# Reading a nanobody interface on a Bacteroidota phosphatase

The target is a protein tyrosine/serine phosphatase from Bacteroidota. Its site combines the helix and loops at the end of the chain with a helical patch from further back in the sequence, and presents both charged and nonpolar side chains.

Target sequence: MKMYKRTFVLAGLLLVLCVSNAGAQTLTRSEKWGKPVERNYLHNLYSICETVFRSEQPDSLAFSELSTMGVKSILNLRDKHSDSKLVGGLPLNLYNVNMKASDFSDKEIVESLQILHKSPKPVLVHCKHGSDRTGVVIAMYRIVFQNWTKKEAIDEMINGNYGFHQKYTNIPLYIEQVNVEKIRQLVFSTN

Starting nanobody: EVQLQESGGGLVQAGGSLRLSCAASGRTISTYDIGWFRQAPGKEREFVAEIYSKGGRTYYADSVKGRFTISRDNAKNTVYLQMNSLKPEDTAVYYCAAWNVNEPNTTYWGQGTQVTVSS

Predicted starting complex, target first:
Amino acid sequence: MKMYKRTFVLAGLLLVLCVSNAGAQTLTRSEKWGKPVERNYLHNLYSICETVFRSEQPDSLAFSELSTMGVKSILNLRDKHSDSKLVGGLPLNLYNVNMKASDFSDKEIVESLQILHKSPKPVLVHCKHGSDRTGVVIAMYRIVFQNWTKKEAIDEMINGNYGFHQKYTNIPLYIEQVNVEKIRQLVFSTN
Amino acid sequence: EVQLQESGGGLVQAGGSLRLSCAASGRTISTYDIGWFRQAPGKEREFVAEIYSKGGRTYYADSVKGRFTISRDNAKNTVYLQMNSLKPEDTAVYYCAAWNVNEPNTTYWGQGTQVTVSS
Repeated sequence: MKMYKRTFVLAGLLLVLCVSNAGAQTLTRSEKWGKPVERNYLHNLYSICETVFRSEQPDSLAFSELSTMGVKSILNLRDKHSDSKLVGGLPLNLYNVNMKASDFSDKEIVESLQILHKSPKPVLVHCKHGSDRTGVVIAMYRIVFQNWTKKEAIDEMINGNYGFHQKYTNIPLYIEQVNVEKIRQLVFSTN
Repeated sequence: EVQLQESGGGLVQAGGSLRLSCAASGRTISTYDIGWFRQAPGKEREFVAEIYSKGGRTYYADSVKGRFTISRDNAKNTVYLQMNSLKPEDTAVYYCAAWNVNEPNTTYWGQGTQVTVSS
């Protein structure tokens, strides 16, 4: 019985080492990756750092929870969508960058990073599911503001249990190809 | 590496026009994104306009939208900034910048050209 348990743990660890993309996701989470935050009305909610959160689209009850948590700003990445009716009179600063998961450019990334940098903190960033548009914005935040490598940021985006949709092959490709110094120059320039 | 040289700056009355040129040498600019920035004395450098290498898509700061036009002539290895309806607040040193996907940690800057708009 004791030998069987130790063998099972070693086999599980070997599976993680041999199948790192799948095993690592189910057994361990990198300490650098977003930390899940449990709430009643908001799903796919993670703390990226003390000042930045990511999630799915909040409803009105979820926005009330976010305000109670002390969130000050909301970055909505959805195209043709506004949070204003759902937020109502809550003391939240609302920002919107219209972004399509399949067709975006440096423009949307720069605007999003400027808002994450300059808006009152903490800031929540969301799209519909909190997976793809939110994923690329957070990946670029990691690279530009926290000096992560492109490989590290892509790994978190795809494998961090945020629900990234593999059909968006353009998103990892964008991150692989982006000129990071260009993004920095644009983010830190005034408009 | 690419080398950039701005020209076409000068003194102009409010309401007037200027065309800036960003001539590149050392490499062709067909694969480069090109941007214009400006910096007034005592102020932070600000974005003005950008033209992408792929597709020729353009983007403008709100303060210049409708007045300025960025364009590219790959045969002349040059990017232009047509500045119409100039205002005193457009007074600045104007810089072009270039970026390429194959050099993700490098910005190439020109030396700048002075634009002065008198009221």

Residues are numbered sequentially along each chain, not by an antibody scheme. Every structure and outcome here is a computed view of the interface, and none is a laboratory measurement. Each mutant is compared with the parent, meaning the best design so far.

## Contacts from CDR3 and CDR2

What does valine in place of the binder's Pro104 do to the strength of the complex? It is predicted to weaken it. In the parent, this CDR3 proline makes backbone hydrogen bonds with the target's Val180 and Glu181, whereas the mutant has no reliable placement on the target. Proline restricts the backbone, so its ring may hold the loop in a shape that valine supports less well.

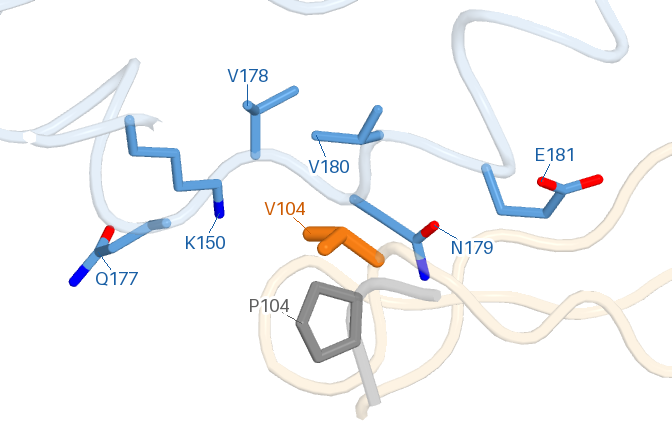
Valine in place of Pro104, overlaid on the parent's pose near the target's Asn179, Val180 and Glu181, with the old side chain gray, the new one orange and target residues blue. The close-ups each come from a single predicted structure, whose polar contacts are dashed; the description keeps to bonds found in a majority of the models.

Which direction does binding move with glutamine in place of the binder's Tyr59? Downward, by prediction. This CDR2 tyrosine rests against the target's Lys107, and with glutamine the docking becomes uncertain. An aromatic ring offers a broad face to the hydrocarbon stem of a lysine, which a flexible amide probably cannot match.

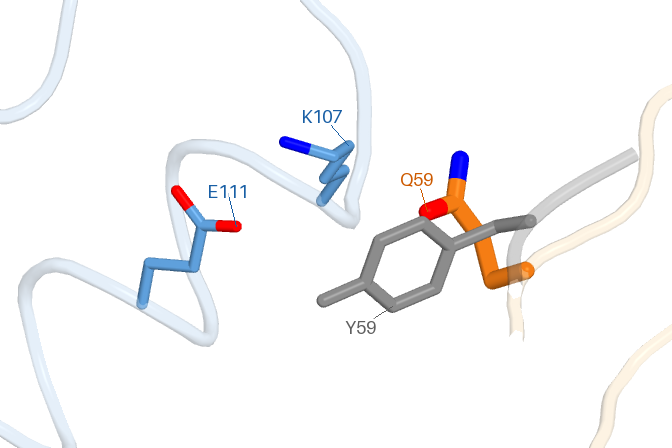
Glutamine in place of Tyr59, with the target's Lys107 and Glu111.

Does alanine in place of the binder's Thr106 help, hurt or make no difference? It is expected to hurt. The threonine, in CDR3, only grazes the target's Asn179 and Glu181, yet the mutant finds no convincing pose. Such light contact does not explain the loss.

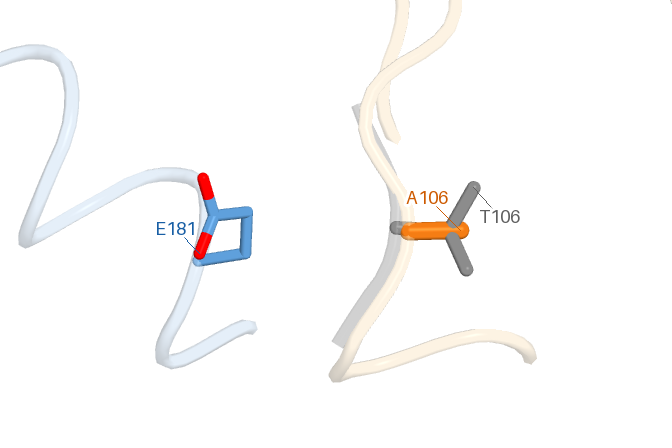
Alanine in place of Thr106, with the target's Glu181.

Is asparagine in place of the binder's Trp99 favourable or unfavourable for binding? Unfavourable, as modelled. The CDR3 tryptophan lies against the target's Asn179 and Lys182, and without it no clear binding arrangement emerges. Asparagine is much smaller and more polar, so it likely leaves bare the surface that the rings covered.

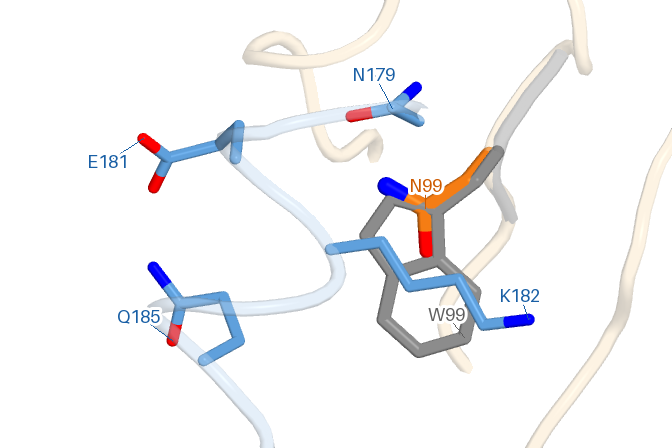
Asparagine in place of Trp99, overlaid on the parent's pose beside the target's Asn179, Glu181, Lys182 and Gln185.

## The acidic pair facing the target's Lys182

What does lysine in place of the binder's Glu50 do to the complex? It is predicted to weaken it. This CDR2 glutamate forms a salt bridge with the target's Lys182, although it also sits near the like-charged Asp106 of the target. The lysine mutant cannot be placed with confidence. Reversing the charge plausibly sets up repulsion with Lys182 that outweighs any attraction to Asp106.

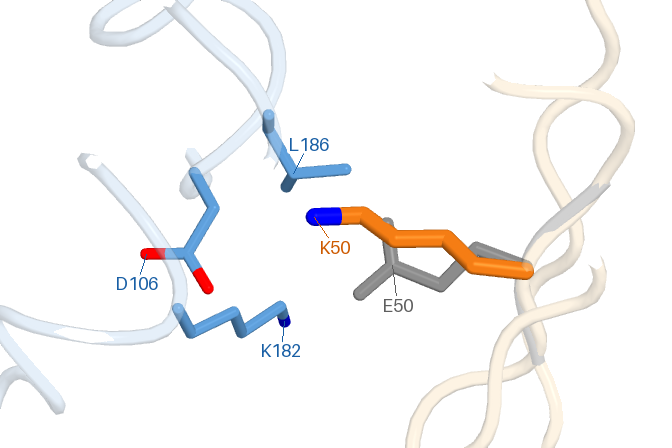
Lysine in place of Glu50, overlaid on the parent's pose with the target's Asp106, Lys182 and Leu186.

Which way does binding move with valine in place of the binder's Asp33? Downward, in the prediction. This CDR1 aspartate also lies near the target's Asp106, and it both touches Lys182 and forms a salt bridge with it. Valine cannot pair with a charge, and the mutant's pose is unresolved, suggesting that the bridge is worth more than relief from the nearby acid.

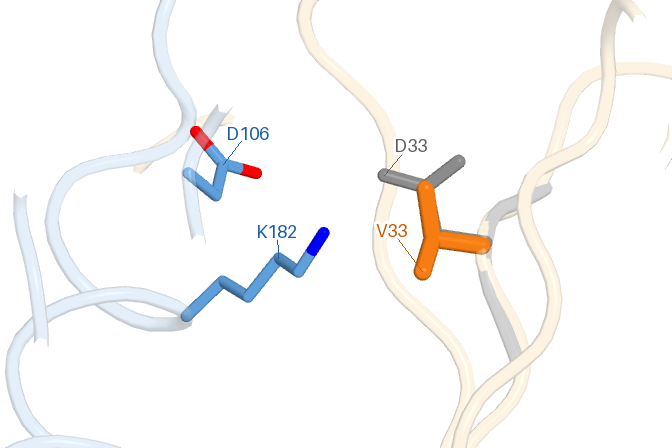
Valine in place of Asp33, overlaid on the parent's pose with the target's Asp106 and Lys182.

## The CDR3 loop and its partners

Do aspartate in place of the binder's Pro104 and histidine in place of its Thr106 together help or hurt? They are predicted to help, and this mutant becomes the parent. Position 104 trades its backbone bonds with the target's Val180 and Glu181 for one with Asn179, while His106 brushes Asn179 and Glu181 just as threonine did.

Nearby, the binder's Asn105 gains a hydrogen bond to the target's Val180 backbone, and Trp99 reaches the target's Gln185. The binder's Glu103 loses its bond to Asn179, Tyr52 leaves the target's Ser105, and Glu50 is no longer close to the target's Asp106. The interface seems to have resettled, and neither substitution can take the credit alone.

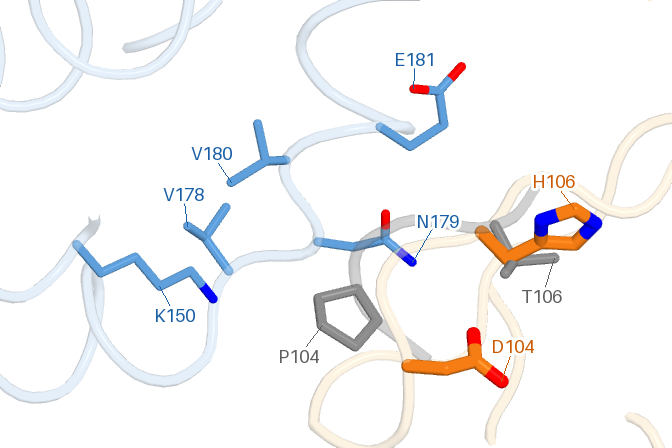
Aspartate in place of Pro104 and histidine in place of Thr106, with the target's Lys150, Asn179, Val180 and Glu181.

Is glutamine in place of the binder's new Asp104 favourable or unfavourable? The prediction is unfavourable. Instead of aspartate's backbone bond to the target's Asn179, glutamine bonds to Lys150 and to the backbones of Glu176 and Val180, and the binder's Glu103 recovers its bond to Asn179. Further away, however, the binder's Glu46 lets go of the target's Asn191, and Tyr52 loses its bond to the target's Lys107 backbone. The longer, neutral side chain may buy local bonds at the expense of the overall fit.

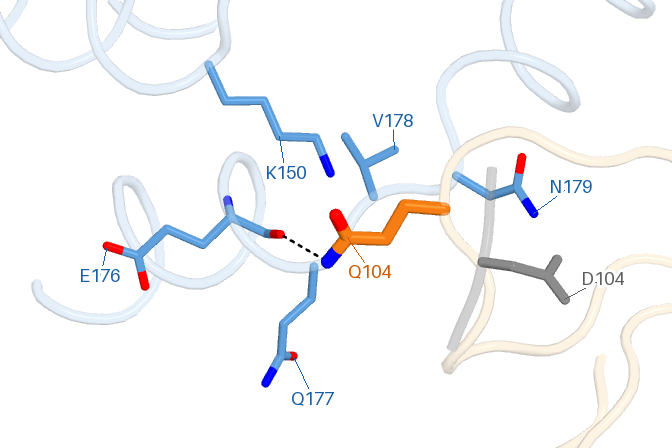
Glutamine in place of Asp104, with the target's Lys150, Glu176 and Asn179.

What do glutamate in place of the binder's Tyr52 and leucine in place of its Asp104 do to the complex? They are predicted to weaken it greatly. The parent's CDR2 tyrosine bonds to the target's Lys107 backbone, and its aspartate to Asn179, but the mutant has no dependable pose. An added acid near the target's Asp106 could be at fault, as could a greasy leucine in polar surroundings; the two effects cannot be separated.

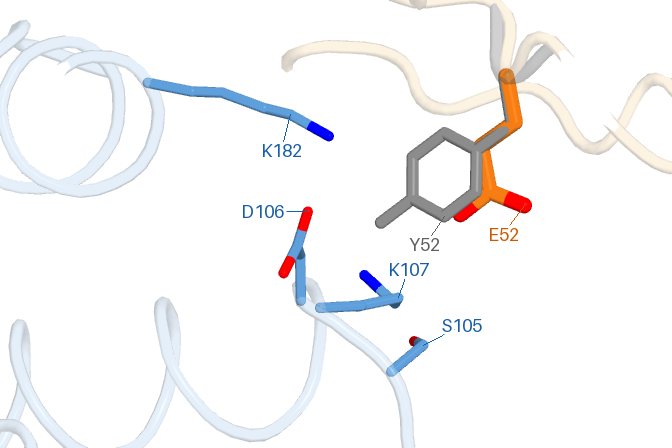
Glutamate in place of Tyr52, overlaid on the parent's pose with the target's Ser105, Asp106, Lys107 and Lys182.

## CDR2 and the neighbouring loops

Which direction does binding move with leucine in place of the binder's Glu50? Sharply upward, by prediction, and this mutant becomes the parent. The salt bridge to the target's Lys182 disappears, and leucine only skims Leu186. Meanwhile, the binder's Tyr52 now lies against the target's Asp106 and hydrogen-bonds to it, and Trp99 adds contact with the target's Glu181. The binder's Glu46 loses its contacts with the target's Thr190 and Asn191.

Burying a charge costs it its contact with water, and the binder's Asp33 already partners Lys182. A modest neutral side chain may therefore avoid that cost and let its neighbours settle, without the repulsion that lysine would bring.

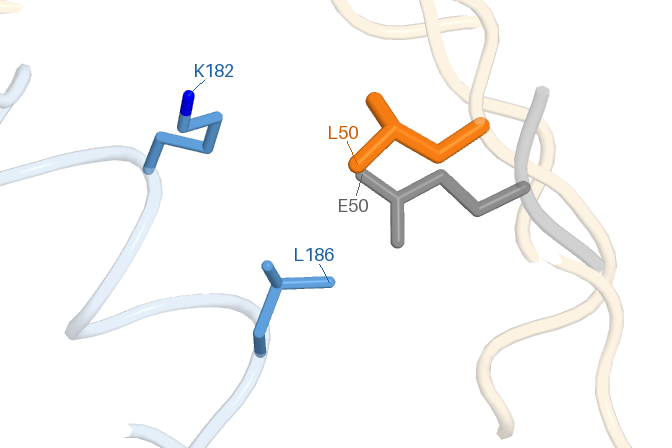
Leucine in place of Glu50, with the target's Lys182 and Leu186.

Do tyrosine in place of the binder's Asp33 and threonine in place of its Asp104 help or hurt? They are expected to hurt badly. In this parent, Asp33 pairs with the target's Lys182. Asp104 forms a salt bridge with the target's Lys150, rests on Asn179 and Val180, and makes a backbone bond with Glu181. The mutant lacks both charges and settles into no trustworthy pose. Losing the two bridges is a likely cause, though each one's share is unknown.

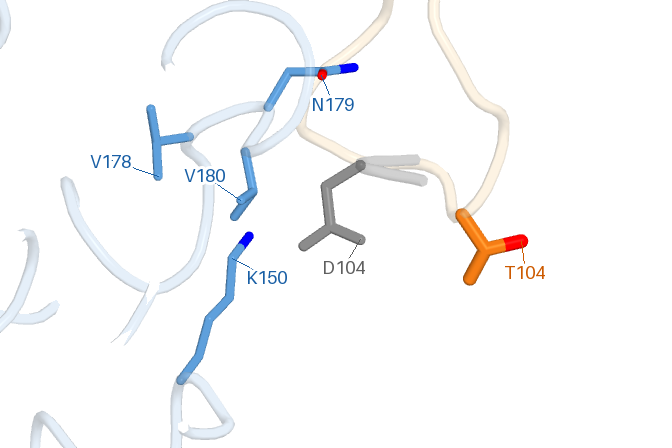
Threonine in place of Asp104, overlaid on the parent's pose with the target's Lys150, Asn179 and Val180.

Is tryptophan in place of the binder's Tyr52 favourable or unfavourable? Strongly unfavourable, as modelled. Like tyrosine, tryptophan touches the target's Asp106 and hydrogen-bonds to it, and the only contact lost is between the binder's Asp104 and the target's Val180. That hardly accounts for so large a drop, although the bulkier ring may fit less comfortably.

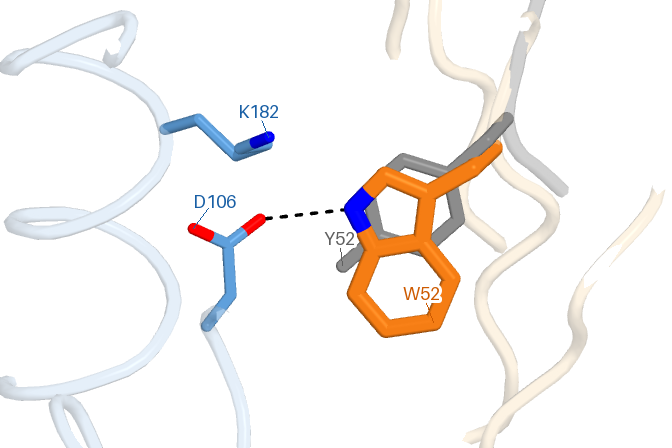
Tryptophan in place of Tyr52, with the target's Asp106 and Lys182.

What does threonine in place of the binder's Tyr52 do to the complex? It is predicted to weaken it greatly. Threonine keeps a hydroxyl but makes no lasting contact, probably because it cannot reach the target's Asp106. The binder's Asp104 also loses its bridge to Lys150, Trp99 leaves Glu181, and Glu103 loses its bond to Asn179. New contacts, from the binder's Leu50 to Lys182, Asp104 to Asn179 and Asn105 to Val180, evidently do not compensate.

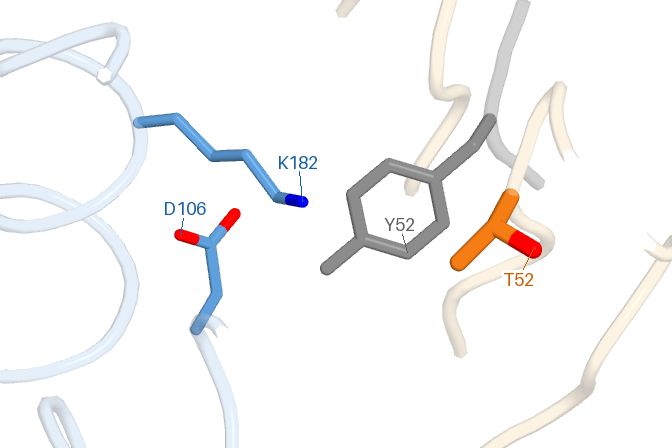
Threonine in place of Tyr52, with the target's Asp106 and Lys182.

Which way does binding move with phenylalanine in place of the binder's Leu50? Steeply downward, in the prediction. Where leucine lightly meets the target's Leu186, the ring presses against Lys182, and the binder's Asp104 comes away from the target's Asn179 and Val180. Being nonpolar is apparently not enough here, since a larger group may shift the way CDR3 sits.

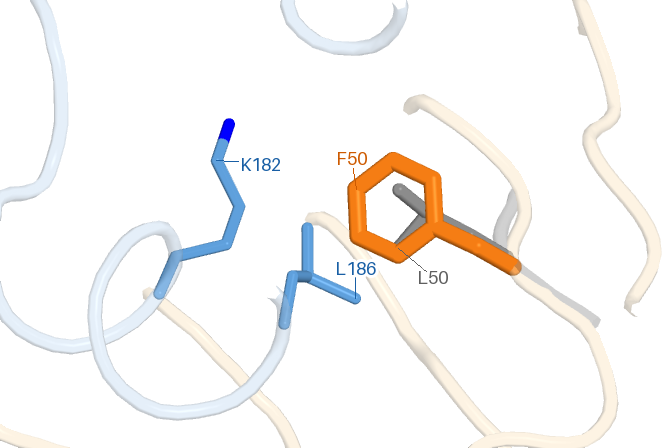
Phenylalanine in place of Leu50, with the target's Lys182 and Leu186.

Do serine in place of the binder's Tyr52 and proline in place of its Asp104 help or hurt? They are predicted to hurt severely. Serine gives up tyrosine's hold on the target's Asp106 and finds no stable partner. Proline makes backbone bonds with the target's Val180 and Glu181 but cannot bridge to Lys150. The binder's Trp99 also leaves Glu181, while its Phe47 gains a backbone bond to the target's Asn191. The threonine result suggests that shortening position 52 could be enough, but proline's contribution is not isolated.

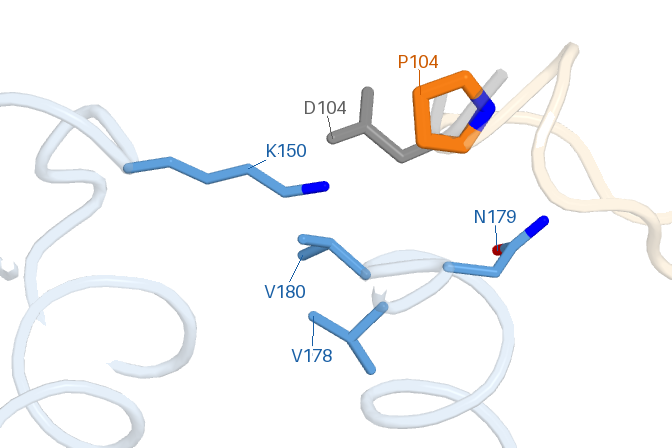
Proline in place of Asp104, with the target's Lys150, Asn179 and Val180.

## The whole interface

The best design carries leucine in place of Glu50, aspartate in place of Pro104 and histidine in place of Thr106. It is predicted to bind far better than the starting nanobody, with a confidently modelled interface.

Final nanobody: EVQLQESGGGLVQAGGSLRLSCAASGRTISTYDIGWFRQAPGKEREFVALIYSKGGRTYYADSVKGRFTISRDNAKNTVYLQMNSLKPEDTAVYYCAAWNVNEDNHTYWGQGTQVTVSS

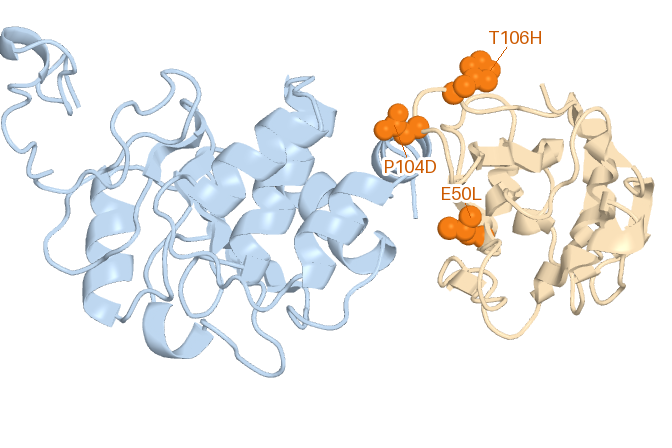
The final complex, with the target pale blue, the binder pale orange and the side chains that differ from the start as orange spheres.

The predictions favour an acid at binder position 33 for the target's Lys182, and aspartate at 104 for Lys150, with the CDR3 backbone bonding to Asn179 and Glu181. They favour tyrosine at 52 against the target's Asp106, tyrosine at 59 against Lys107, and tryptophan at 99 across Asn179, Glu181, Lys182 and Gln185. Position 50 does best with leucine, neutral and moderate in size. Histidine at 106 is supported only in company with Asp104.

The binder's framework residues Phe37, Glu44, Arg45, Phe47 and Trp109 cover the target's Gln185, Leu186, Ser189 and Thr190, though no substitution tests them.

The predictions argue against a charge or a bulky ring at binder position 50, a shorter or larger replacement for Tyr52, and alanine at 106. They also discourage neutralising Asp33 or Asp104, and trading the rings at 59 and 99 for amides.